# Editing a minibinder against a Dactylosporangium DJ-1/PfpI protein

We start with a 77-residue minibinder that lays its second and fourth helices against a DJ-1/PfpI domain-containing protein from Dactylosporangium. None of these binders has been made or tested; structures and outcomes alike are computed.

Target: MSLSNRSIVVFAFDGYQELEFWYPVLRAREEGAEVKVVAPGDGPCESHLGYPILGDTVPDEVVSEDVDALVVPGTVTGRPAVSDEQVALLRRLRAAEVPIFASGSGAHLVRELVLDVDPDRVAVDADALPSLFTRLRTELAG

Starting binder: MRREFERLIEEMRESDDKAYVILLGLKAILDGVLDEEEAEEVFDILEEVAKNRPSWRPYIRRLRRFIRRLFRRRRRR

The predicted pose of the binder on its target:
């Protein structure tokens, strides 16, 4: 599997866009990656359709040396409701030079918080999710 | 049956790229453009395409149950 022994963190937000969240999660797991979902708090997040998820861990417990990539999906309406703890984690991962991939309003959020967003690591809509995943796989495969 | 739906089904059944088929079907379901019968036909294809994909099959089955609940709630109103 092309992502065996890779660890990927995916942010969750309330109102998450279903494909922007699940496509990278399910594709990465299929390629052998460990995927950890990090939500704003301890409670569930719901998609724009109401489909619930729980985070696998909290932001403060993520060790940046253990992370090979961060994925920041968007929400259907508005700006993602990012927590202070998620912001701190994003900044730690950026400082450790962990590549950040983002989609939709998640990409706007990343641009507001950090300055080093590679446009090839951004999916503007759901149609671009396969290309985004291909770029992620290429960067992480070894 | 709508022509747009027939084109969707034809493309899902003809494509050799199974990850593409999954994305295409999920987009149609999640965009809310399908009626209940159409959504069920799309889910039939999705479950067949994903039957040997252990990452995807549980998600597709859970989503199918969730979408069925949404259609039941709409009928009660």
């Amino acid at each position: 599997m092309s992502l065996s022994n890779r660890s990927i963190v995916v942010f969750a937000f309330d109102g998450y866009q279903e494909l922007e969240f699940w496509y990278p999660v399910l594709r990465a797991r299929e390629e052998g990656a460990e995927v950890k979902v990090v939500a704003p708090g301890d409670g569930p997040c719901e998609s724009h359709l109401g489909y619930p998820i729980l985070g696998d861990t909290v932001p403060d417990e993520v060790v940046s040396e253990d992370v090979d990539a961060l994925v920041v999906p968007g929400t259907v309406t508005g700006r993602p409701a990012v927590s202070d703890e998620q912001v701190a984690l994003l900044r730690r991962l950026r400082a450790a030079e962990v590549p950040i991939f983002a989609s939709g309003s998640g990409a706007h959020l990343v641009r507001e918080l950090v300055l080093d967003v590679d446009p090839d690591r951004v999916a503007v809509d759901a149609d671009a999710l396969p290309s985004l995943f291909t770029r992620l796989r290429t960067e992480l495969a070894g | 049956m709508r022509r747009e739906f027939e084109r969707l089904i034809e493309e899902m059944r003809e494509s050799d790229d199974k990850a593409y088929v999954i994305l295409l079907g999920l987009k149609a379901i999640l965009d809310g453009v399908l009626d209940e019968e159409e959504a069920e036909e799309v889910f039939d294809i999705l479950e067949e395409v994903a039957k040997n994909r252990p990452s995807w099959r549980p998600y597709i089955r859970r989503l199918r149950r969730f979408i069925r609940r949404l259609f039941r709630r709409r009928r009660r109103r």

On binder helix 2, Leu23, Leu26 and Leu30 gather around target Leu19, while Lys27 pairs with target Asp127. On helix 4, Trp56 and Tyr59 meet target Leu26, and Arg62 and Phe66 reach target Tyr51.

We compare each variant with the parent sequence, the best design so far. Residues belong to the binder unless marked as the target's.

## Lysine 27 to tyrosine, arginine 53 to histidine, serine 55 to glutamate, phenylalanine 66 to arginine

This variant is predicted to bind far more weakly than the parent sequence. It has no reliable pose, perhaps because it removes the salt-bridge partners of target Asp127 and Glu30.

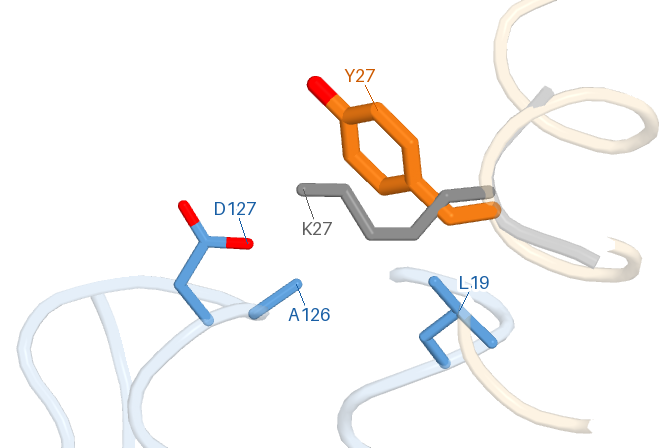
Lysine 27 (gray) to tyrosine (orange), overlaid on the parent pose, with target Leu19, Ala126 and Asp127 in blue. Here and below, any dashes link polar atoms that lie close in one sampled model; the text counts only contacts that most of the models share.

## Leucine 23 to tryptophan, leucine 30 to glycine, arginine 53 to histidine, arginine 62 to phenylalanine

With these edits, the complex is expected to form far less readily, and its geometry is uncertain. Both leucines normally cover target Leu19; tryptophan may crowd that patch, while glycine offers no side chain.

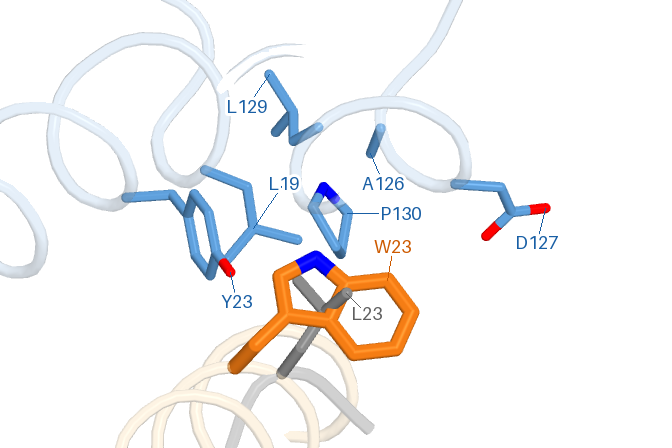
Leucine 23 to tryptophan, near target Leu19, Tyr23 and Pro130.

## Leucine 30 to methionine, phenylalanine 66 to tyrosine

By the model's account, this pair likely leaves binding about the same, so the parent sequence stays. Methionine keeps leucine's contacts. Tyrosine's hydroxyl can bond to the backbone of target Leu49, but packing against target Gly50 and Tyr51 goes, possibly an even trade.

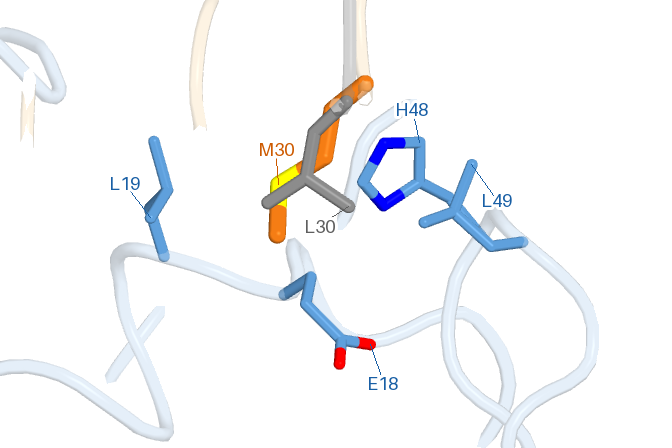
Leucine 30 to methionine, beside target Glu18, Leu19 and Leu49.

## Arginine 53 to tryptophan, tryptophan 56 to asparagine

These edits are predicted to be highly detrimental, leaving no dependable pose. Trp56 ordinarily spans target Tyr23, Leu26 and Arg27 and hydrogen-bonds to target Glu30. Asparagine is probably too small to substitute, and Arg53's charge goes too.

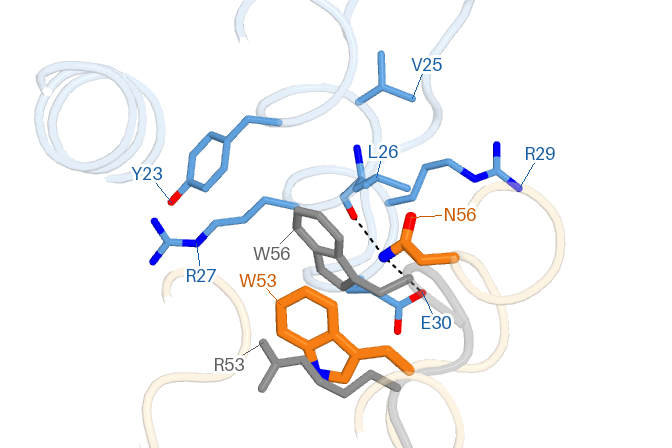
Tryptophan 56 to asparagine and arginine 53 to tryptophan, near target Leu26, Arg27 and Glu30.

## Leucine 23 to tyrosine, lysine 27 to phenylalanine, arginine 53 to histidine

If these edits were made, binding would probably be severely compromised. No clear pose emerges; the added rings apparently cannot make up for two lost salt bridges.

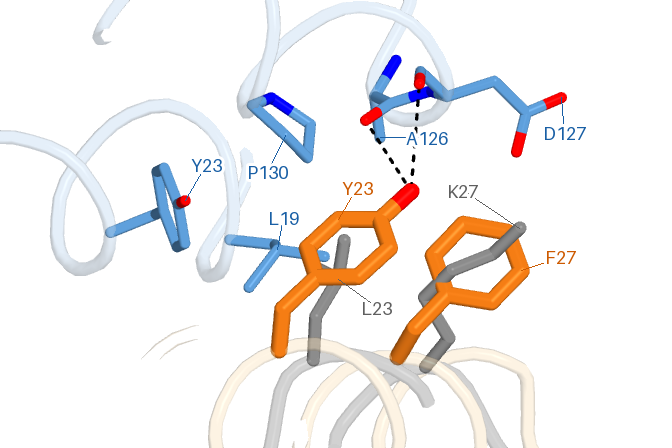
Leucine 23 to tyrosine and lysine 27 to phenylalanine, near target Tyr23 and Asp127.

## Leucine 30 to asparagine, arginine 53 to aspartate

Applied to the parent sequence, this pair disfavors modelled binding. Polar Asn30 loses target Leu49, and Asp53 puts a negative charge beside target Glu30. Lys18 picks up a salt bridge to that glutamate, apparently without compensating.

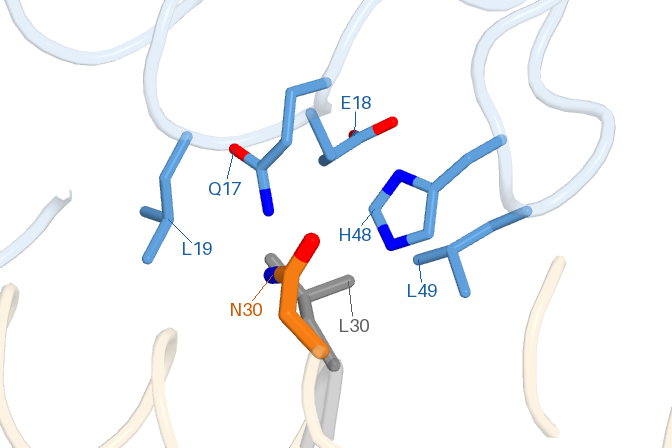
Leucine 30 to asparagine, beside target Glu18, Leu19 and Leu49.

## Leucine 26 to lysine, leucine 30 to glycine, serine 55 to aspartate

This variant is a much weaker binder in the prediction, with no trustworthy placement. It removes two hydrophobic partners of target Leu19, and Asp55 may repel target Glu30.

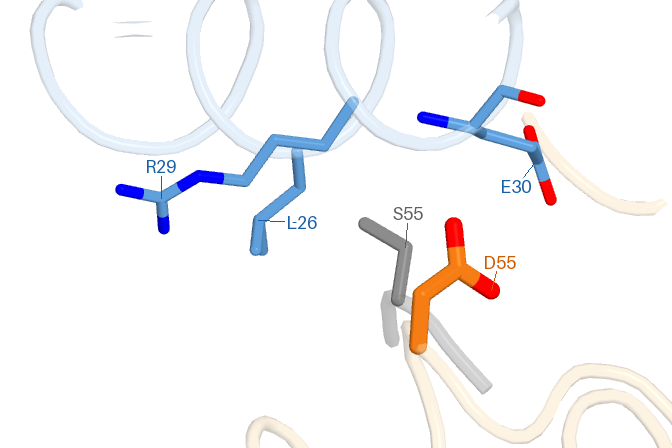
Serine 55 to aspartate, overlaid on the parent pose near target Arg29 and Glu30.

## Leucine 26 to serine, arginine 53 to lysine, arginine 62 to lysine, phenylalanine 66 to methionine

Upon these edits, the modelled complex forms far less readily, and the pose is unresolved. Charge is conserved, so we might suspect lost packing around target Leu19 and Tyr51, or the loss of Arg62's hydrogen bond to the latter.

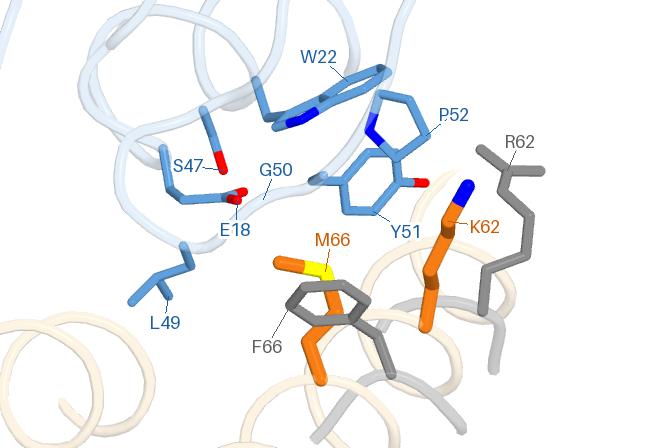
Phenylalanine 66 to methionine and arginine 62 to lysine, near target Leu49 and Tyr51.

## Leucine 26 to arginine, lysine 27 to methionine, serine 55 to valine, tryptophan 56 to glutamate

From what the model says, this set likely diminishes binding sharply. Without a credible pose we can only infer why: charges replace two packing residues, and target Asp127 loses its partner.

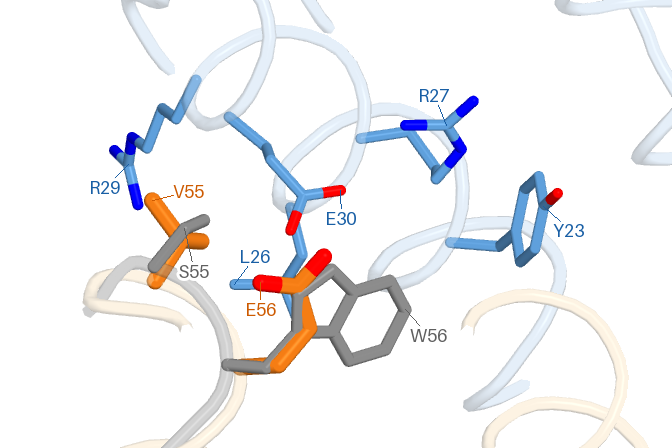
Tryptophan 56 to glutamate and serine 55 to valine, overlaid on the parent pose near target Leu26 and Glu30.

## Alanine 19 to leucine, leucine 63 to phenylalanine

This pair is predicted to be highly beneficial and gives us a new parent sequence. Alanine only grazes target Arg27, whereas leucine rests against it, plausibly along its hydrocarbon stem. Phe63 merely brushes target Glu18 and Tyr51, and Tyr59 loses its hydrogen bond to that glutamate. Arg53 also no longer sits near the like charge of target Arg27. Neither edit is tried alone, so they share the credit.

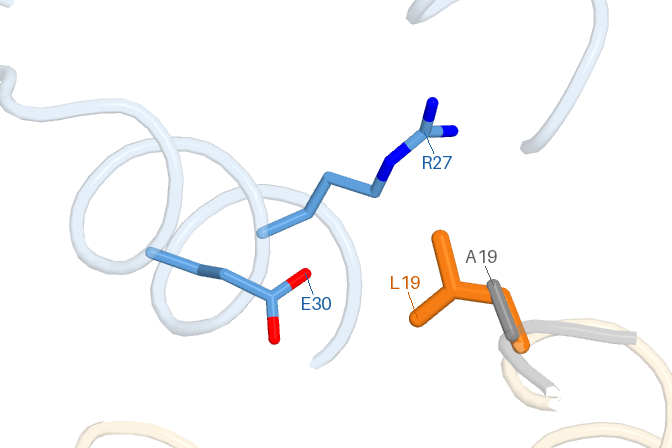
Alanine 19 to leucine, beside target Arg27 and Glu30.

## Serine 55 to aspartate, tryptophan 56 to leucine, phenylalanine 66 to histidine

Were these edits made, binding would probably suffer badly. The binder finds no convincing position, perhaps because two broad packing surfaces shrink and an acid arrives near target Glu30.

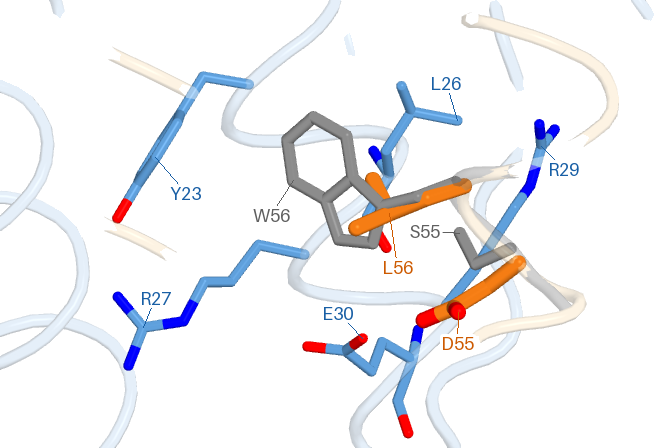
Tryptophan 56 to leucine and serine 55 to aspartate, overlaid on the parent pose near target Leu26 and Glu30.

## Lysine 27 to tyrosine, serine 55 to isoleucine

In the parent sequence, these edits strongly disfavor predicted binding. The pose shifts, with Tyr27 meeting target His48 and the bridge to target Asp127 gone. Ile55 lacks serine's hydrogen bond to the target Leu26 backbone, and binder Leu23, Leu26 and Trp56 each lose a former contact.

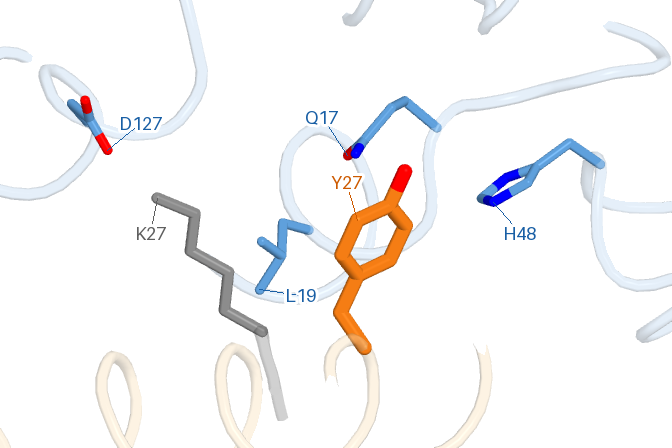
Lysine 27 to tyrosine, with target Leu19, His48 and Asp127.

## Leucine 30 to valine, phenylalanine 63 to leucine, phenylalanine 66 to valine

This variant is computed to be a stronger binder and becomes the parent sequence. Val30 adds target Leu49, Leu63 settles against target Tyr51, and Val66 still touches both. Tyr59 regains its hydrogen bond to target Glu18. Together, the smaller side chains may let the helices seat better.

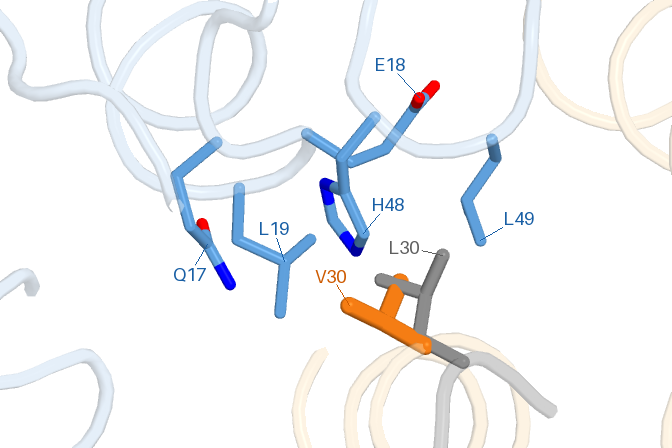
Leucine 30 to valine, beside target Glu18, Leu19 and Leu49.

## Leucine 26 to methionine, lysine 27 to asparagine, tryptophan 56 to leucine

After these edits, the complex is predicted to form much less readily, with no settled pose. Asparagine cannot form a salt bridge with target Asp127, nor leucine's side chain a hydrogen bond with target Glu30; either loss could matter.

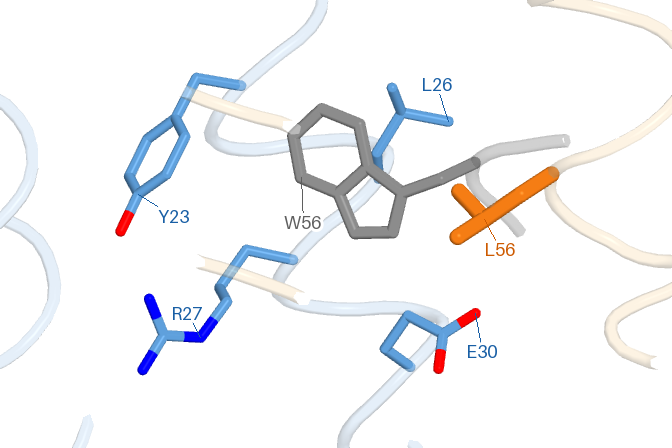
Tryptophan 56 to leucine, near target Tyr23, Leu26, Arg27 and Glu30.

## Arginine 13 to lysine, serine 55 to leucine

The model suggests essentially no effect on binding, and neither edit is kept here. Position 13 makes no lasting contact. Leu55 lies against target Arg29 and Glu30, which serine now only skims, but Lys27 loses target Leu19.

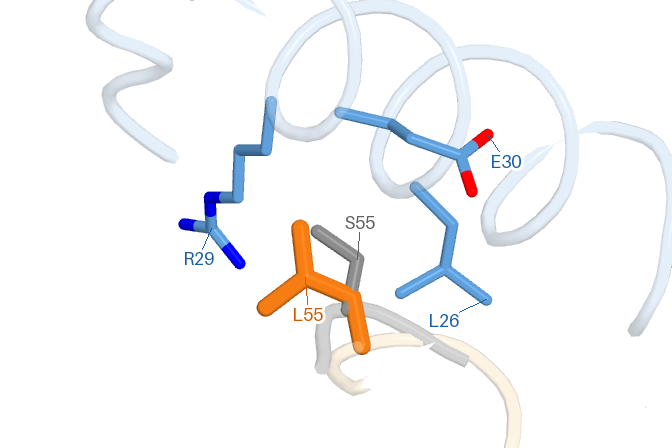
Serine 55 to leucine, beside target Leu26, Arg29 and Glu30.

## Leucine 23 to phenylalanine, serine 55 to leucine, proline 58 to aspartate, leucine 63 to phenylalanine

These edits are predicted to benefit binding, and all four carry forward. Phe23 keeps target Tyr23 and Pro130 and adds target Asp127; Phe63 extends from target Tyr51 to target Glu18 and Leu49. Leu55 packs as in the previous variant. Asp58 makes no stable contact, though removing proline may steady the helix. Broader aromatic packing is a plausible explanation, but no edit is isolated.

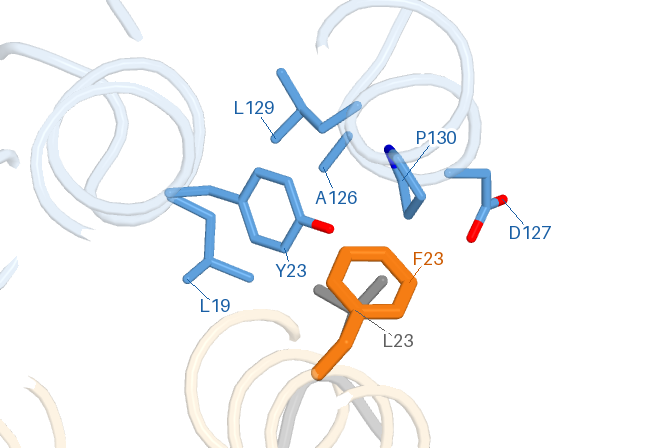
Leucine 23 to phenylalanine, near target Tyr23, Asp127 and Pro130.

## Phenylalanine 23 to leucine, lysine 27 to histidine, phenylalanine 63 to isoleucine

If we made these edits, binding would probably be compromised. Leu23 no longer reaches target Asp127, and histidine, mostly uncharged, drops the salt bridge to it. Ile63 also loses target Leu49.

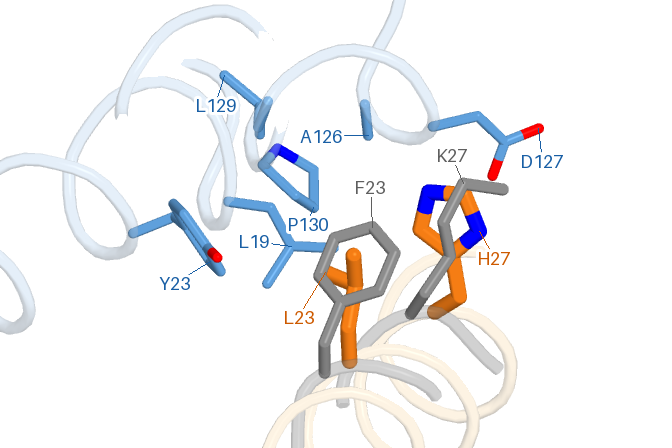
Phenylalanine 23 to leucine and lysine 27 to histidine, near target Tyr23 and Asp127.

## Phenylalanine 23 to tyrosine, lysine 27 to histidine, valine 30 to leucine, leucine 55 to serine

Applied to the parent sequence, this set heavily disfavors computed binding. Tyr23 hydrogen-bonds to the backbone of target Ala126 and Asp127, and His27 swaps the salt bridge for a hydrogen bond. These bonds seem poor compensation, as Leu30 loses target Leu49, Ser55 hardly engages, and Tyr59 and Phe63 leave target Tyr51.

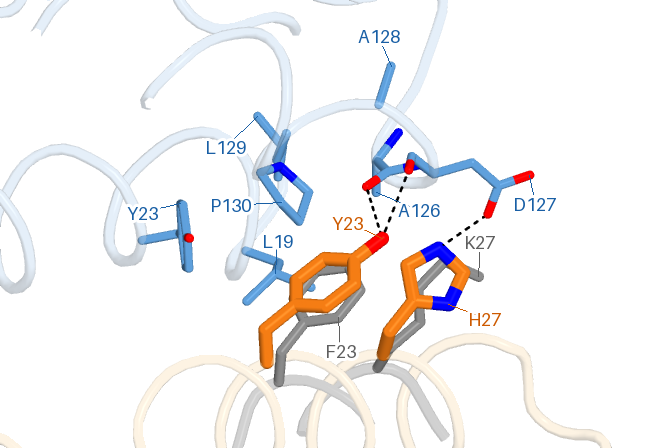
Phenylalanine 23 to tyrosine and lysine 27 to histidine, near target Ala126 and Asp127.

## Methionine 1 to proline, isoleucine 22 to leucine, aspartate 35 to serine, arginine 77 to glutamine

This variant is predicted to bind much like the parent sequence, which we keep. None of these positions holds a target contact before or after, although Arg53 gains packing against target Glu30.

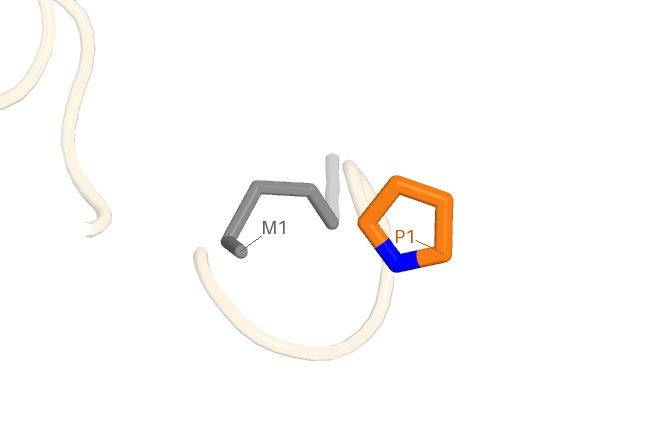
Methionine 1 to proline, with no target residue close enough to show.

## What the target wants from a binder

The best design overall: MRREFERLIEEMRESDDKLYVIFLGLKAIVDGVLDEEEAEEVFDILEEVAKNRPLWRDYIRRFRRVIRRLFRRRRRR

It differs from the start at Leu19, Phe23, Val30, Leu55, Asp58, Phe63 and Val66. It is predicted to bind far better, through a confidently modelled interface.

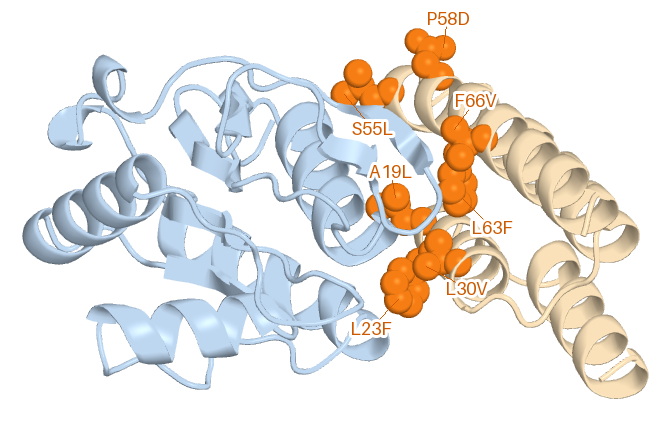
The final complex, with the target pale blue, the binder pale orange and changed side chains as orange spheres.

On helix 2, the predictions favor hydrophobic packing: Leu19 against target Arg27, Phe23 against target Tyr23 and Pro130, and Leu26 and Val30 around target Leu19. They also favor a positive Lys27 opposite target Asp127 and, in the loop before helix 4, Arg53 opposite target Glu30.

On helix 4, they favor broad rings, Trp56 and Tyr59, over target Leu26, with Arg62, aromatic Phe63 and compact Val66 around target Tyr51. Position 55 accepts leucine or serine. The best size at 63 seems to depend on its neighbors, since swaps in both directions accompany gains.

The predictions argue against replacing Leu26, Lys27, Arg53 or Trp56, putting acids at 53 or 55 near target Glu30, and using glycine or asparagine at 30. Every such variant fares worse, though always with other edits present, so each warning remains an inference.